# Shaping a minibinder against a 5'(3')-deoxyribonucleotidase

The target is a 5'(3')-deoxyribonucleotidase from Pseudomonadota. The site considered here comprises a β-strand and the helices and loops around it.

Target sequence: MAPKLILLDQDGVLADFEQGVRQLWQQTYEQPLPLAERRHFYLCDDMAPQYHQQLAQIYSSKGFFSSLPPMRHGIAAARRLLEAGHDVRICTSPIQAYHYCVAEKFDWVCQHLGEDWLQRIILAKDKTWVRGDILIDDKPQISGSLIPQWQHWIYDQPYNRSQTKQRRVNWAQPETWSELLQ

The binder has 73 residues and begins without a reliably predicted position on the target.

Starting sequence: DDDDDDDEEALEEFLREFEEELKKNGEKEPPEVIIFFGDSDDNDKLLIRLEGMSKKAVRIFRKALKKFFEKRR

All structures and outcomes below are computed predictions, and none has been checked by experiment. Each round makes one or two substitutions in the running best, which is initially the starting binder.

## The binder's second strand and second helix

Problem 1. Say we engineer Asn43→Asp + Arg62→Ala into a loop and the second helix, where no contacts can yet be assigned. Gain, loss, or no real change in predicted binding?

Solution. Loss. The variant also lacks a dependable pose, so contacts cannot explain the result, and the starting design stays.

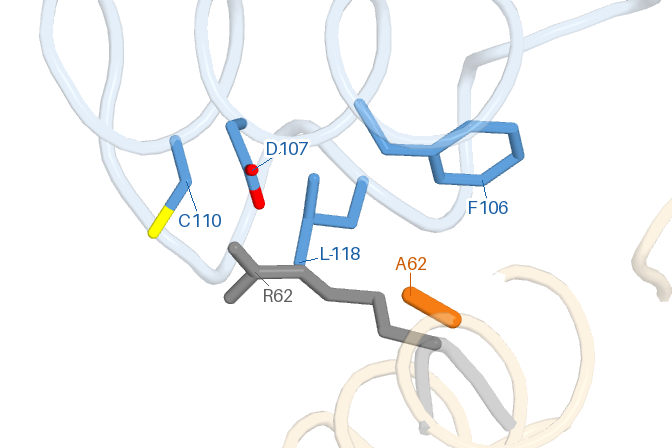
Arg62→Ala, with the old side chain in gray, the new one in orange, and target Phe106, Asp107, Cys110 and Leu118 in blue. Each close-up shows one of several predicted models, with close polar atoms joined by dashes; the description keeps to bonds found in a majority of the models.

Problem 2. Does Ile48→Val, which shortens a second-strand side chain, weaken or strengthen modelled binding?

Solution. It weakens it and is dropped. The binder's placement remains uncertain, as does the cause.

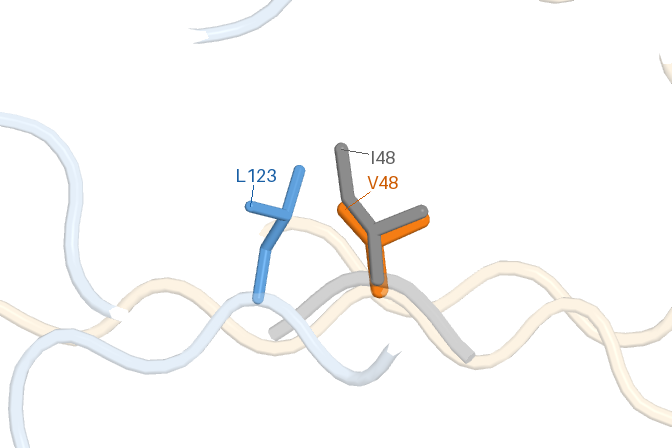
Ile48→Val beside target Leu123.

Problem 3. Leu50→Lys + Arg59→Lys adds a charge to the strand and exchanges one cation for another on the helix. How does it fare against the running best?

Solution. It fares worse in the prediction and is discarded, again with no trustworthy interface to inspect.

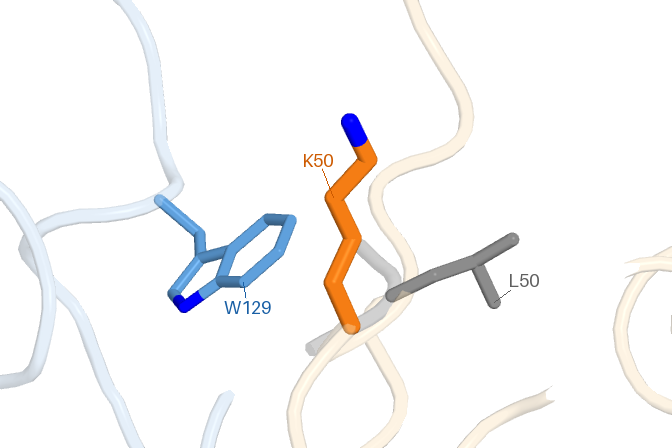
Leu50→Lys near target Trp129, with the old binder laid onto the new pose.

Problem 4. Leu47→Ile + Leu50→Ala reshapes one strand leucine and trims another. How should it rank against the running best?

Solution. Below it in predicted binding. No settled pose emerges, and both leucines stay.

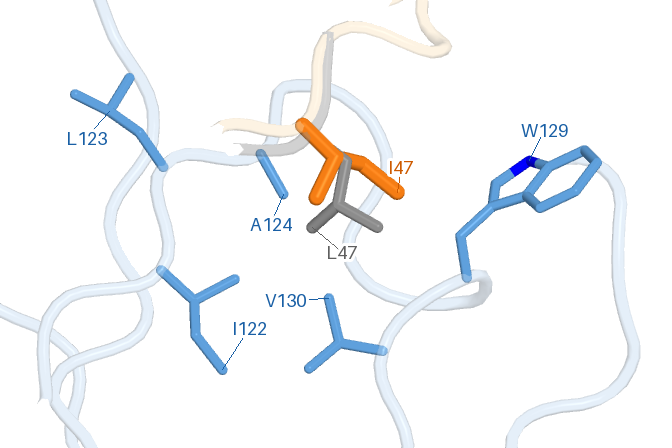
Leu47→Ile with target Ile122, Leu123, Ala124, Trp129 and Val130.

Problem 5. Lys45→Asn removes a positive charge from the same strand. Would one anticipate weaker binding?

Solution. No, better binding is predicted, and this becomes the running best. The binder now takes a defined pose, with its Asn45 grazing target Asp126 and Trp129. Such light contact explains little, though the longer lysine may have been hard to accommodate.

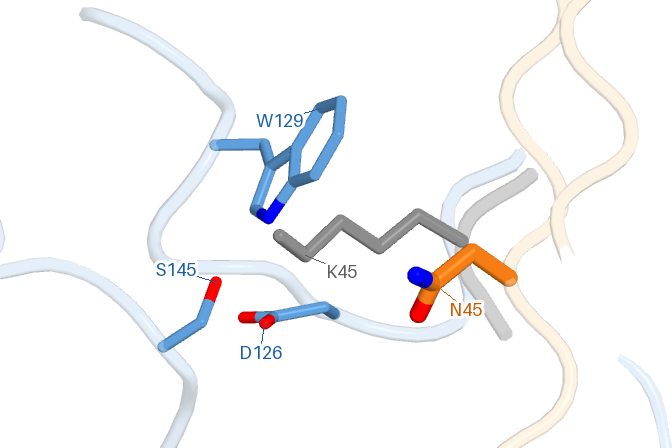
Lys45→Asn with target Asp126, Trp129 and Ser145.

## Hydrophobic side chains facing the target

Problem 6. Binder Leu50 rests against target Gln119, and binder Phe61 against target Phe106. True or false: Leu50→Ile + Phe61→Ile weakens predicted binding.

Solution. True, and greatly, so the pair is rejected. The defined pose is lost. Isoleucine's branching near the backbone may fit poorly, but neither substitution can be blamed alone.

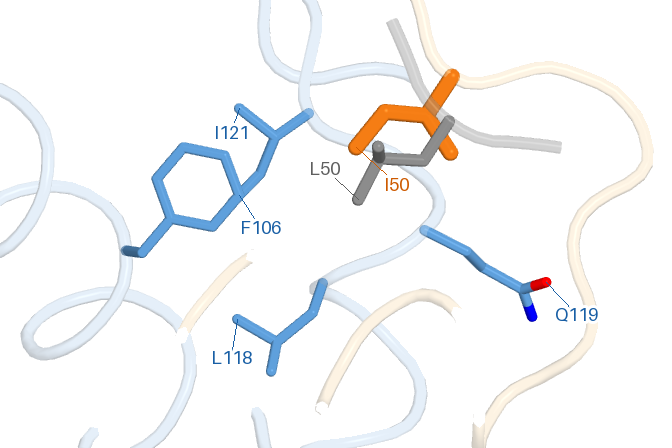
Leu50→Ile with target Phe106, Leu118, Gln119 and Ile121.

Problem 7. Binder Leu46 touches target Leu123 and shares a backbone hydrogen bond with target Lys125. Binder Phe69 lies against target Tyr98, His99 and Val102. Say we introduce Leu46→Trp + Phe69→Tyr: gain, loss, or no real change?

Solution. A large predicted loss, and neither is kept. The binder no longer docks convincingly, perhaps because one or both larger side chains crowd the surface.

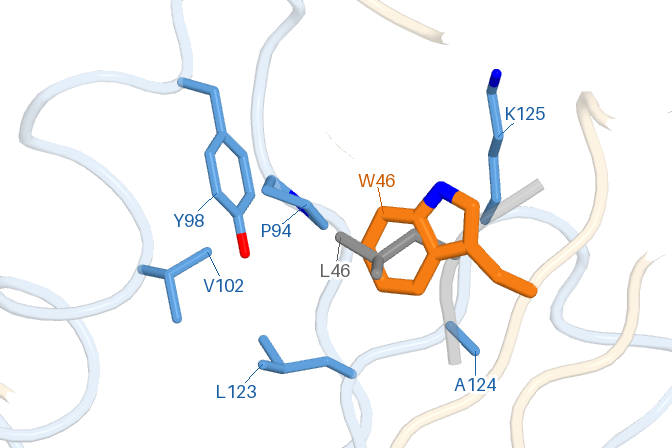
Leu46→Trp among target Pro94, Tyr98, Val102, Leu123 and Lys125.

Problem 8. On the second helix, binder Val58 meets target Leu118 and Gln119. Does Val58→Leu weaken or strengthen computed binding?

Solution. It strengthens it and is carried forward. Leucine keeps the same partners, while binder Lys66 gains a salt bridge to target Asp107. The longer side chain may seat the helix more favorably.

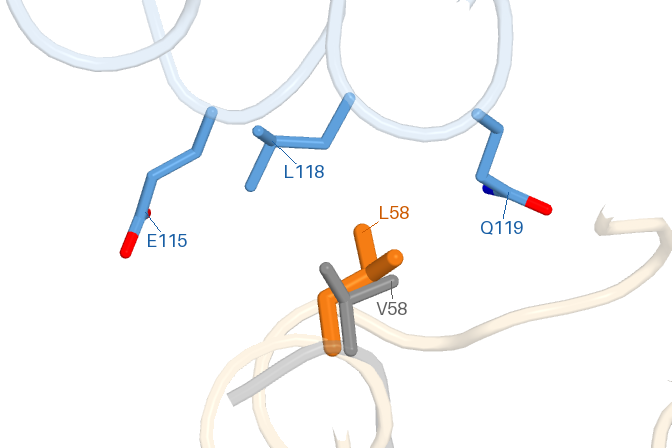
Val58→Leu with target Glu115, Leu118 and Gln119.

Problem 9. Binder Gly38, on the first strand, has no steady target contact, and binder Leu50 now only brushes target Phe106, Leu118 and Gln119. How does Gly38→Asn + Leu50→His fare?

Solution. It fares better in the model, and both join the running best. Binder Asn38 finds no lasting partner, but His50 lies against target Gln119 and hydrogen-bonds to the backbone of target Ile121.

Elsewhere, binder Phe37 and Asp44 gain contacts with target Tyr98, and binder Leu46 trades target Leu123 for Pro94. Binder Gly52 and Met53 lose their backbone hydrogen bonds to target Gln119. Histidine's polar ring plausibly anchors the strand, although its effect is not isolated.

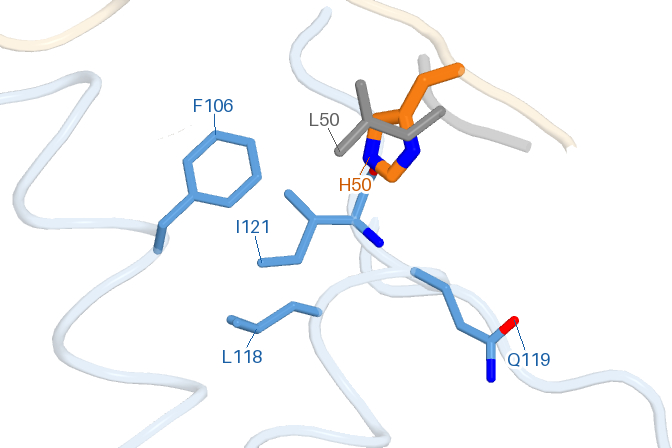
Leu50→His with target Phe106, Leu118, Gln119 and Ile121.

## Around target Tyr98 and His99

Problem 10. The binder's terminal Arg73 skims target His99. Where should Arg73→Asn rank against the running best?

Solution. Level with it in predicted binding, so arginine stays. Asparagine presses against target His99 and hydrogen-bonds to it, but a bond at a potentially mobile chain end may be worth little.

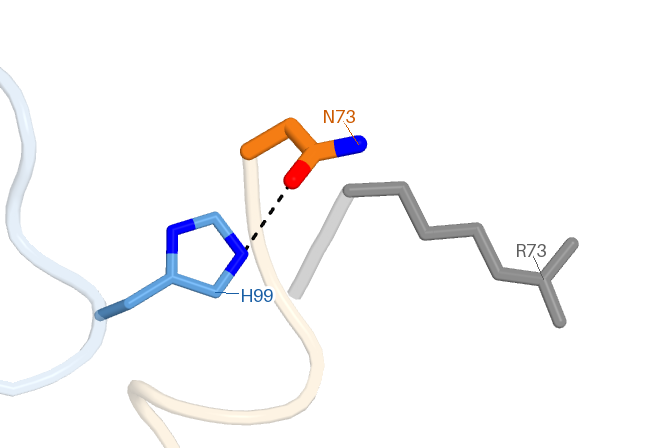
Arg73→Asn beside target His99.

Problem 11. Binder Glu70, on the second helix, leans on target Tyr100. Would one expect Glu70→Tyr to bind less well?

Solution. Yes, weaker binding is expected, and glutamate stays. Tyrosine touches both target His99 and Tyr100, so the contacts do not account for the decline.

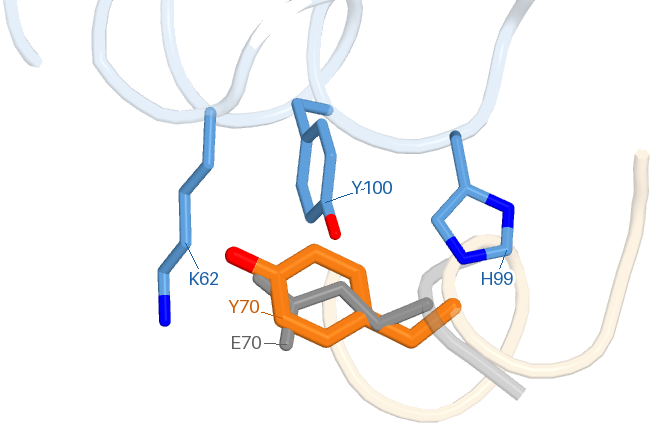
Glu70→Tyr with target Lys62, His99 and Tyr100.

Problem 12. In the binder's tail, Arg72 hydrogen-bonds through its backbone to target His99. True or false: Arg72→His weakens modelled binding.

Solution. False; the prediction hardly shifts, and the substitution is not adopted. Histidine holds no steady contact, while binder Glu70 now reaches target His99, possibly compensating.

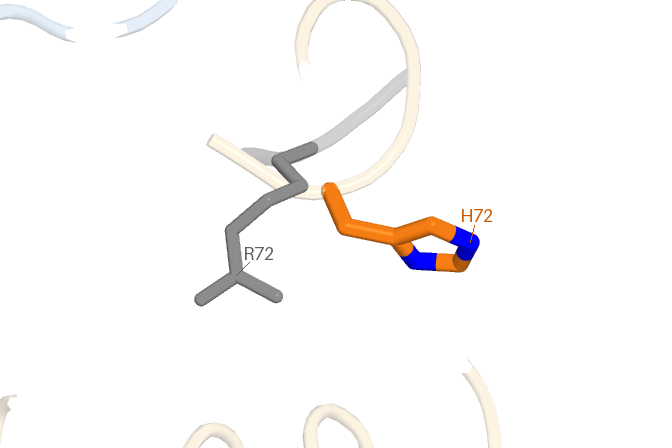
Arg72→His, with no target residue close enough to be drawn.

Problem 13. Binder Leu46 nestles against target Pro94, Tyr98 and Lys125, pairing backbones with that lysine. Say we make Leu46→Ala: gain, loss, or no real change?

Solution. A large computed loss, with no reliable pose, so leucine stays. Alanine can form the same backbone bond, which suggests that side-chain packing matters here. Round 7 hints that extra bulk is unwelcome too, though that variant had a second substitution.

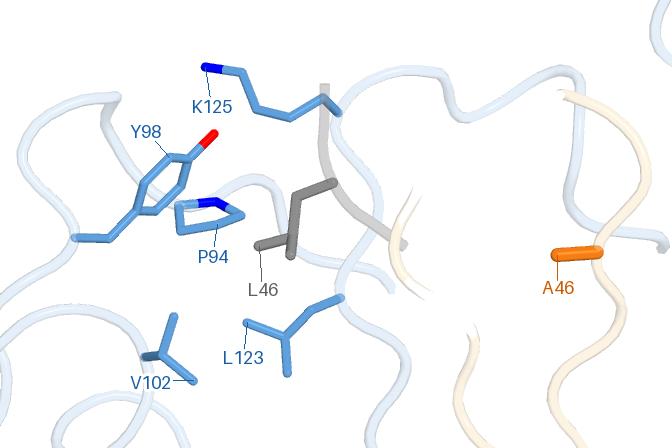
Leu46→Ala laid onto the earlier design's pose, with target Pro94, Tyr98, Val102, Leu123 and Lys125.

Problem 14. On the second strand, binder Glu51 forms a salt bridge with target Arg89, while binder Phe69 contacts target Tyr98 and Val102. Does Glu51→Leu + Phe69→Trp weaken or strengthen predicted binding?

Solution. It weakens it sharply and is set aside. The binder's placement becomes uncertain, which could reflect the lost charge pair, the larger ring, or both.

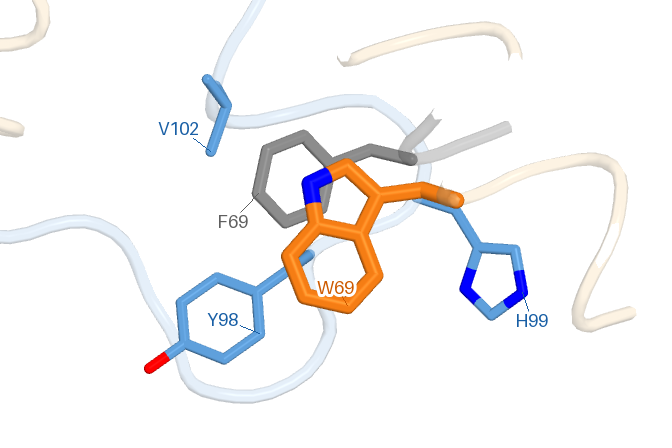
Phe69→Trp laid onto the earlier design's pose, with target Tyr98, His99 and Val102.

## Polar and charged positions

Problem 15. Binder Asn45 lightly touches target Lys125, Asp126 and Trp129. How does Asn45→Gln fare?

Solution. About equally in the prediction, so asparagine remains. The longer amide only grazes target Lys125 and Asp126, consistent with a position that supplies little direct grip.

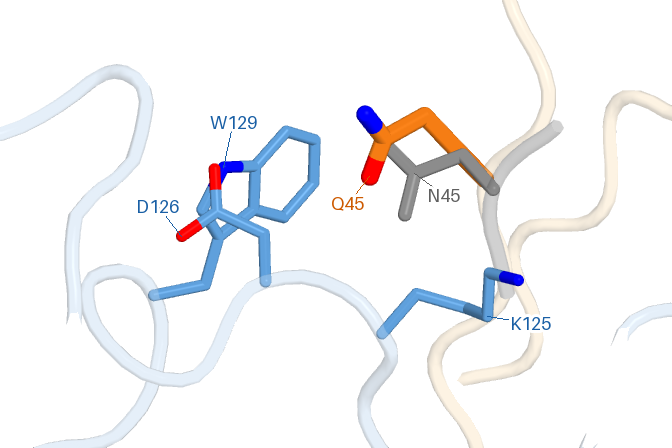
Asn45→Gln with target Lys125, Asp126 and Trp129.

Problem 16. Binder Arg62 lies across target Phe106 and Leu118 and forms a salt bridge with target Asp107. How should Arg62→Tyr rank?

Solution. Far below the running best in predicted binding, and it is rejected. No dependable pose survives. Arginine probably suits this spot by combining a flexible hydrocarbon stem with a charged tip, which neither tyrosine nor the alanine of round 1 offers.

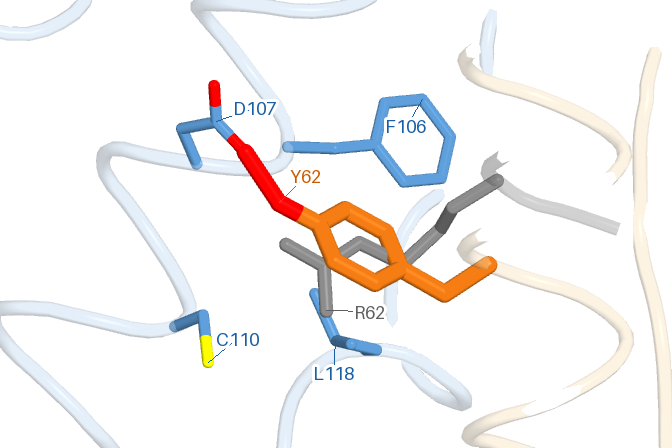
Arg62→Tyr with target Phe106, Asp107, Cys110 and Leu118.

Problem 17. Binder Lys66 now just rests on target Ala103, and the backbone of binder Arg72 bonds to target His99. Would one anticipate weaker binding from Lys66→Arg + Arg72→Leu?

Solution. No, better binding is predicted, and the pair is kept. Binder Arg66 retains target Ala103 and adds a salt bridge to target Asp107, while binder Leu72 preserves the backbone bond. Arginine's broad charged group is a likely contributor, but neither substitution is tested alone.

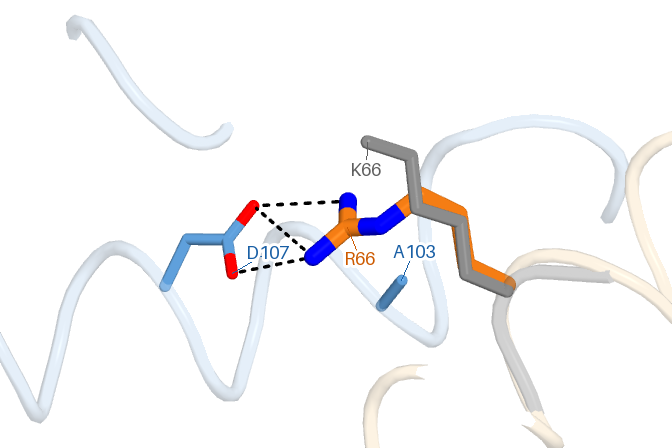
Lys66→Arg with target Ala103 and Asp107.

Problem 18. Binder Glu13, on the first helix, has no regular target partner. The binder's loop residue Asp44 touches target Gln96, hydrogen-bonds to target Tyr98 and pairs charges with target Lys125. True or false: Glu13→Lys + Asp44→Pro weakens predicted binding.

Solution. False; it barely moves, and the running best stands. Binder Lys13 makes no steady contact, and Pro44 merely skims those three target residues. The contacts do not explain why losing the polar bonds costs so little.

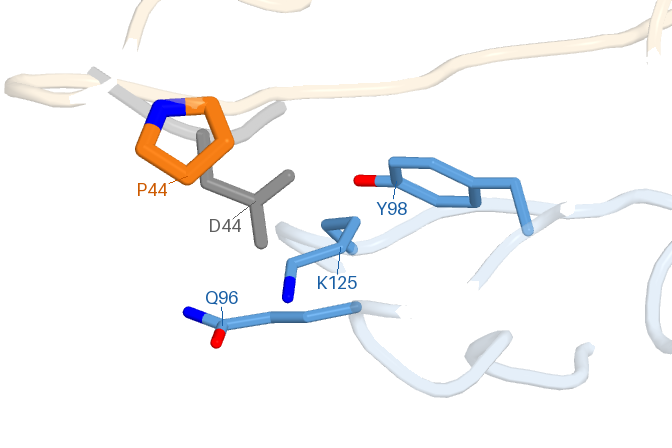
Asp44→Pro with target Gln96, Tyr98 and Lys125.

## The whole interface

The best design comes from round 17 and carries Gly38→Asn + Lys45→Asn + Leu50→His + Val58→Leu + Lys66→Arg + Arg72→Leu. It is predicted to bind far better than the start, with a confidently modelled interface.

Final sequence: DDDDDDDEEALEEFLREFEEELKKNGEKEPPEVIIFFNDSDDNDNLLIRHEGMSKKALRIFRKALRKFFEKLR

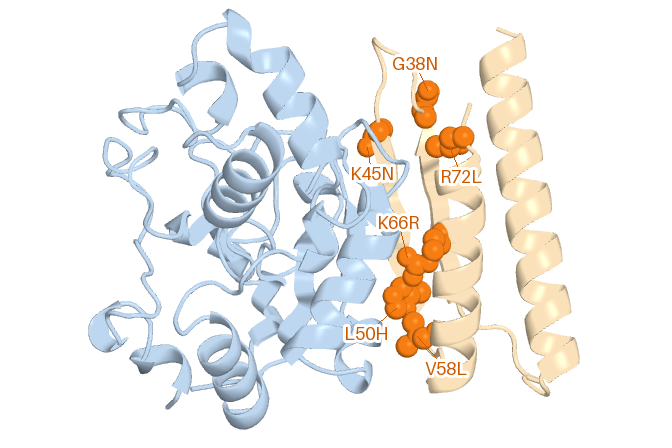
The final complex, with the target in pale blue, the binder in pale orange and side chains that differ from the start as orange spheres.

The predictions favor a binder that presents a strand and a helix together. On the strand, binder Leu46 and Ile48 pair backbones with target Lys125 and Leu123, respectively, and both do better than the smaller replacements tried. Nearby, the favored binder has a neutral amide at 45, a hydrogen-bonding histidine at 50 and a glutamate at 51 facing target Arg89.

On the binder's helix, the predictions favor leucine at 58 against target Leu118, arginines at 62 and 66 around target Asp107, and phenylalanine at 69 against target Tyr98 and Val102. They argue against alanine at binder position 46 and tyrosine at 62 or 70. Larger rings at 46 or 69 also look risky, though that evidence comes only from paired substitutions. An extra hydrogen bond at the binder's very end brings no predicted benefit.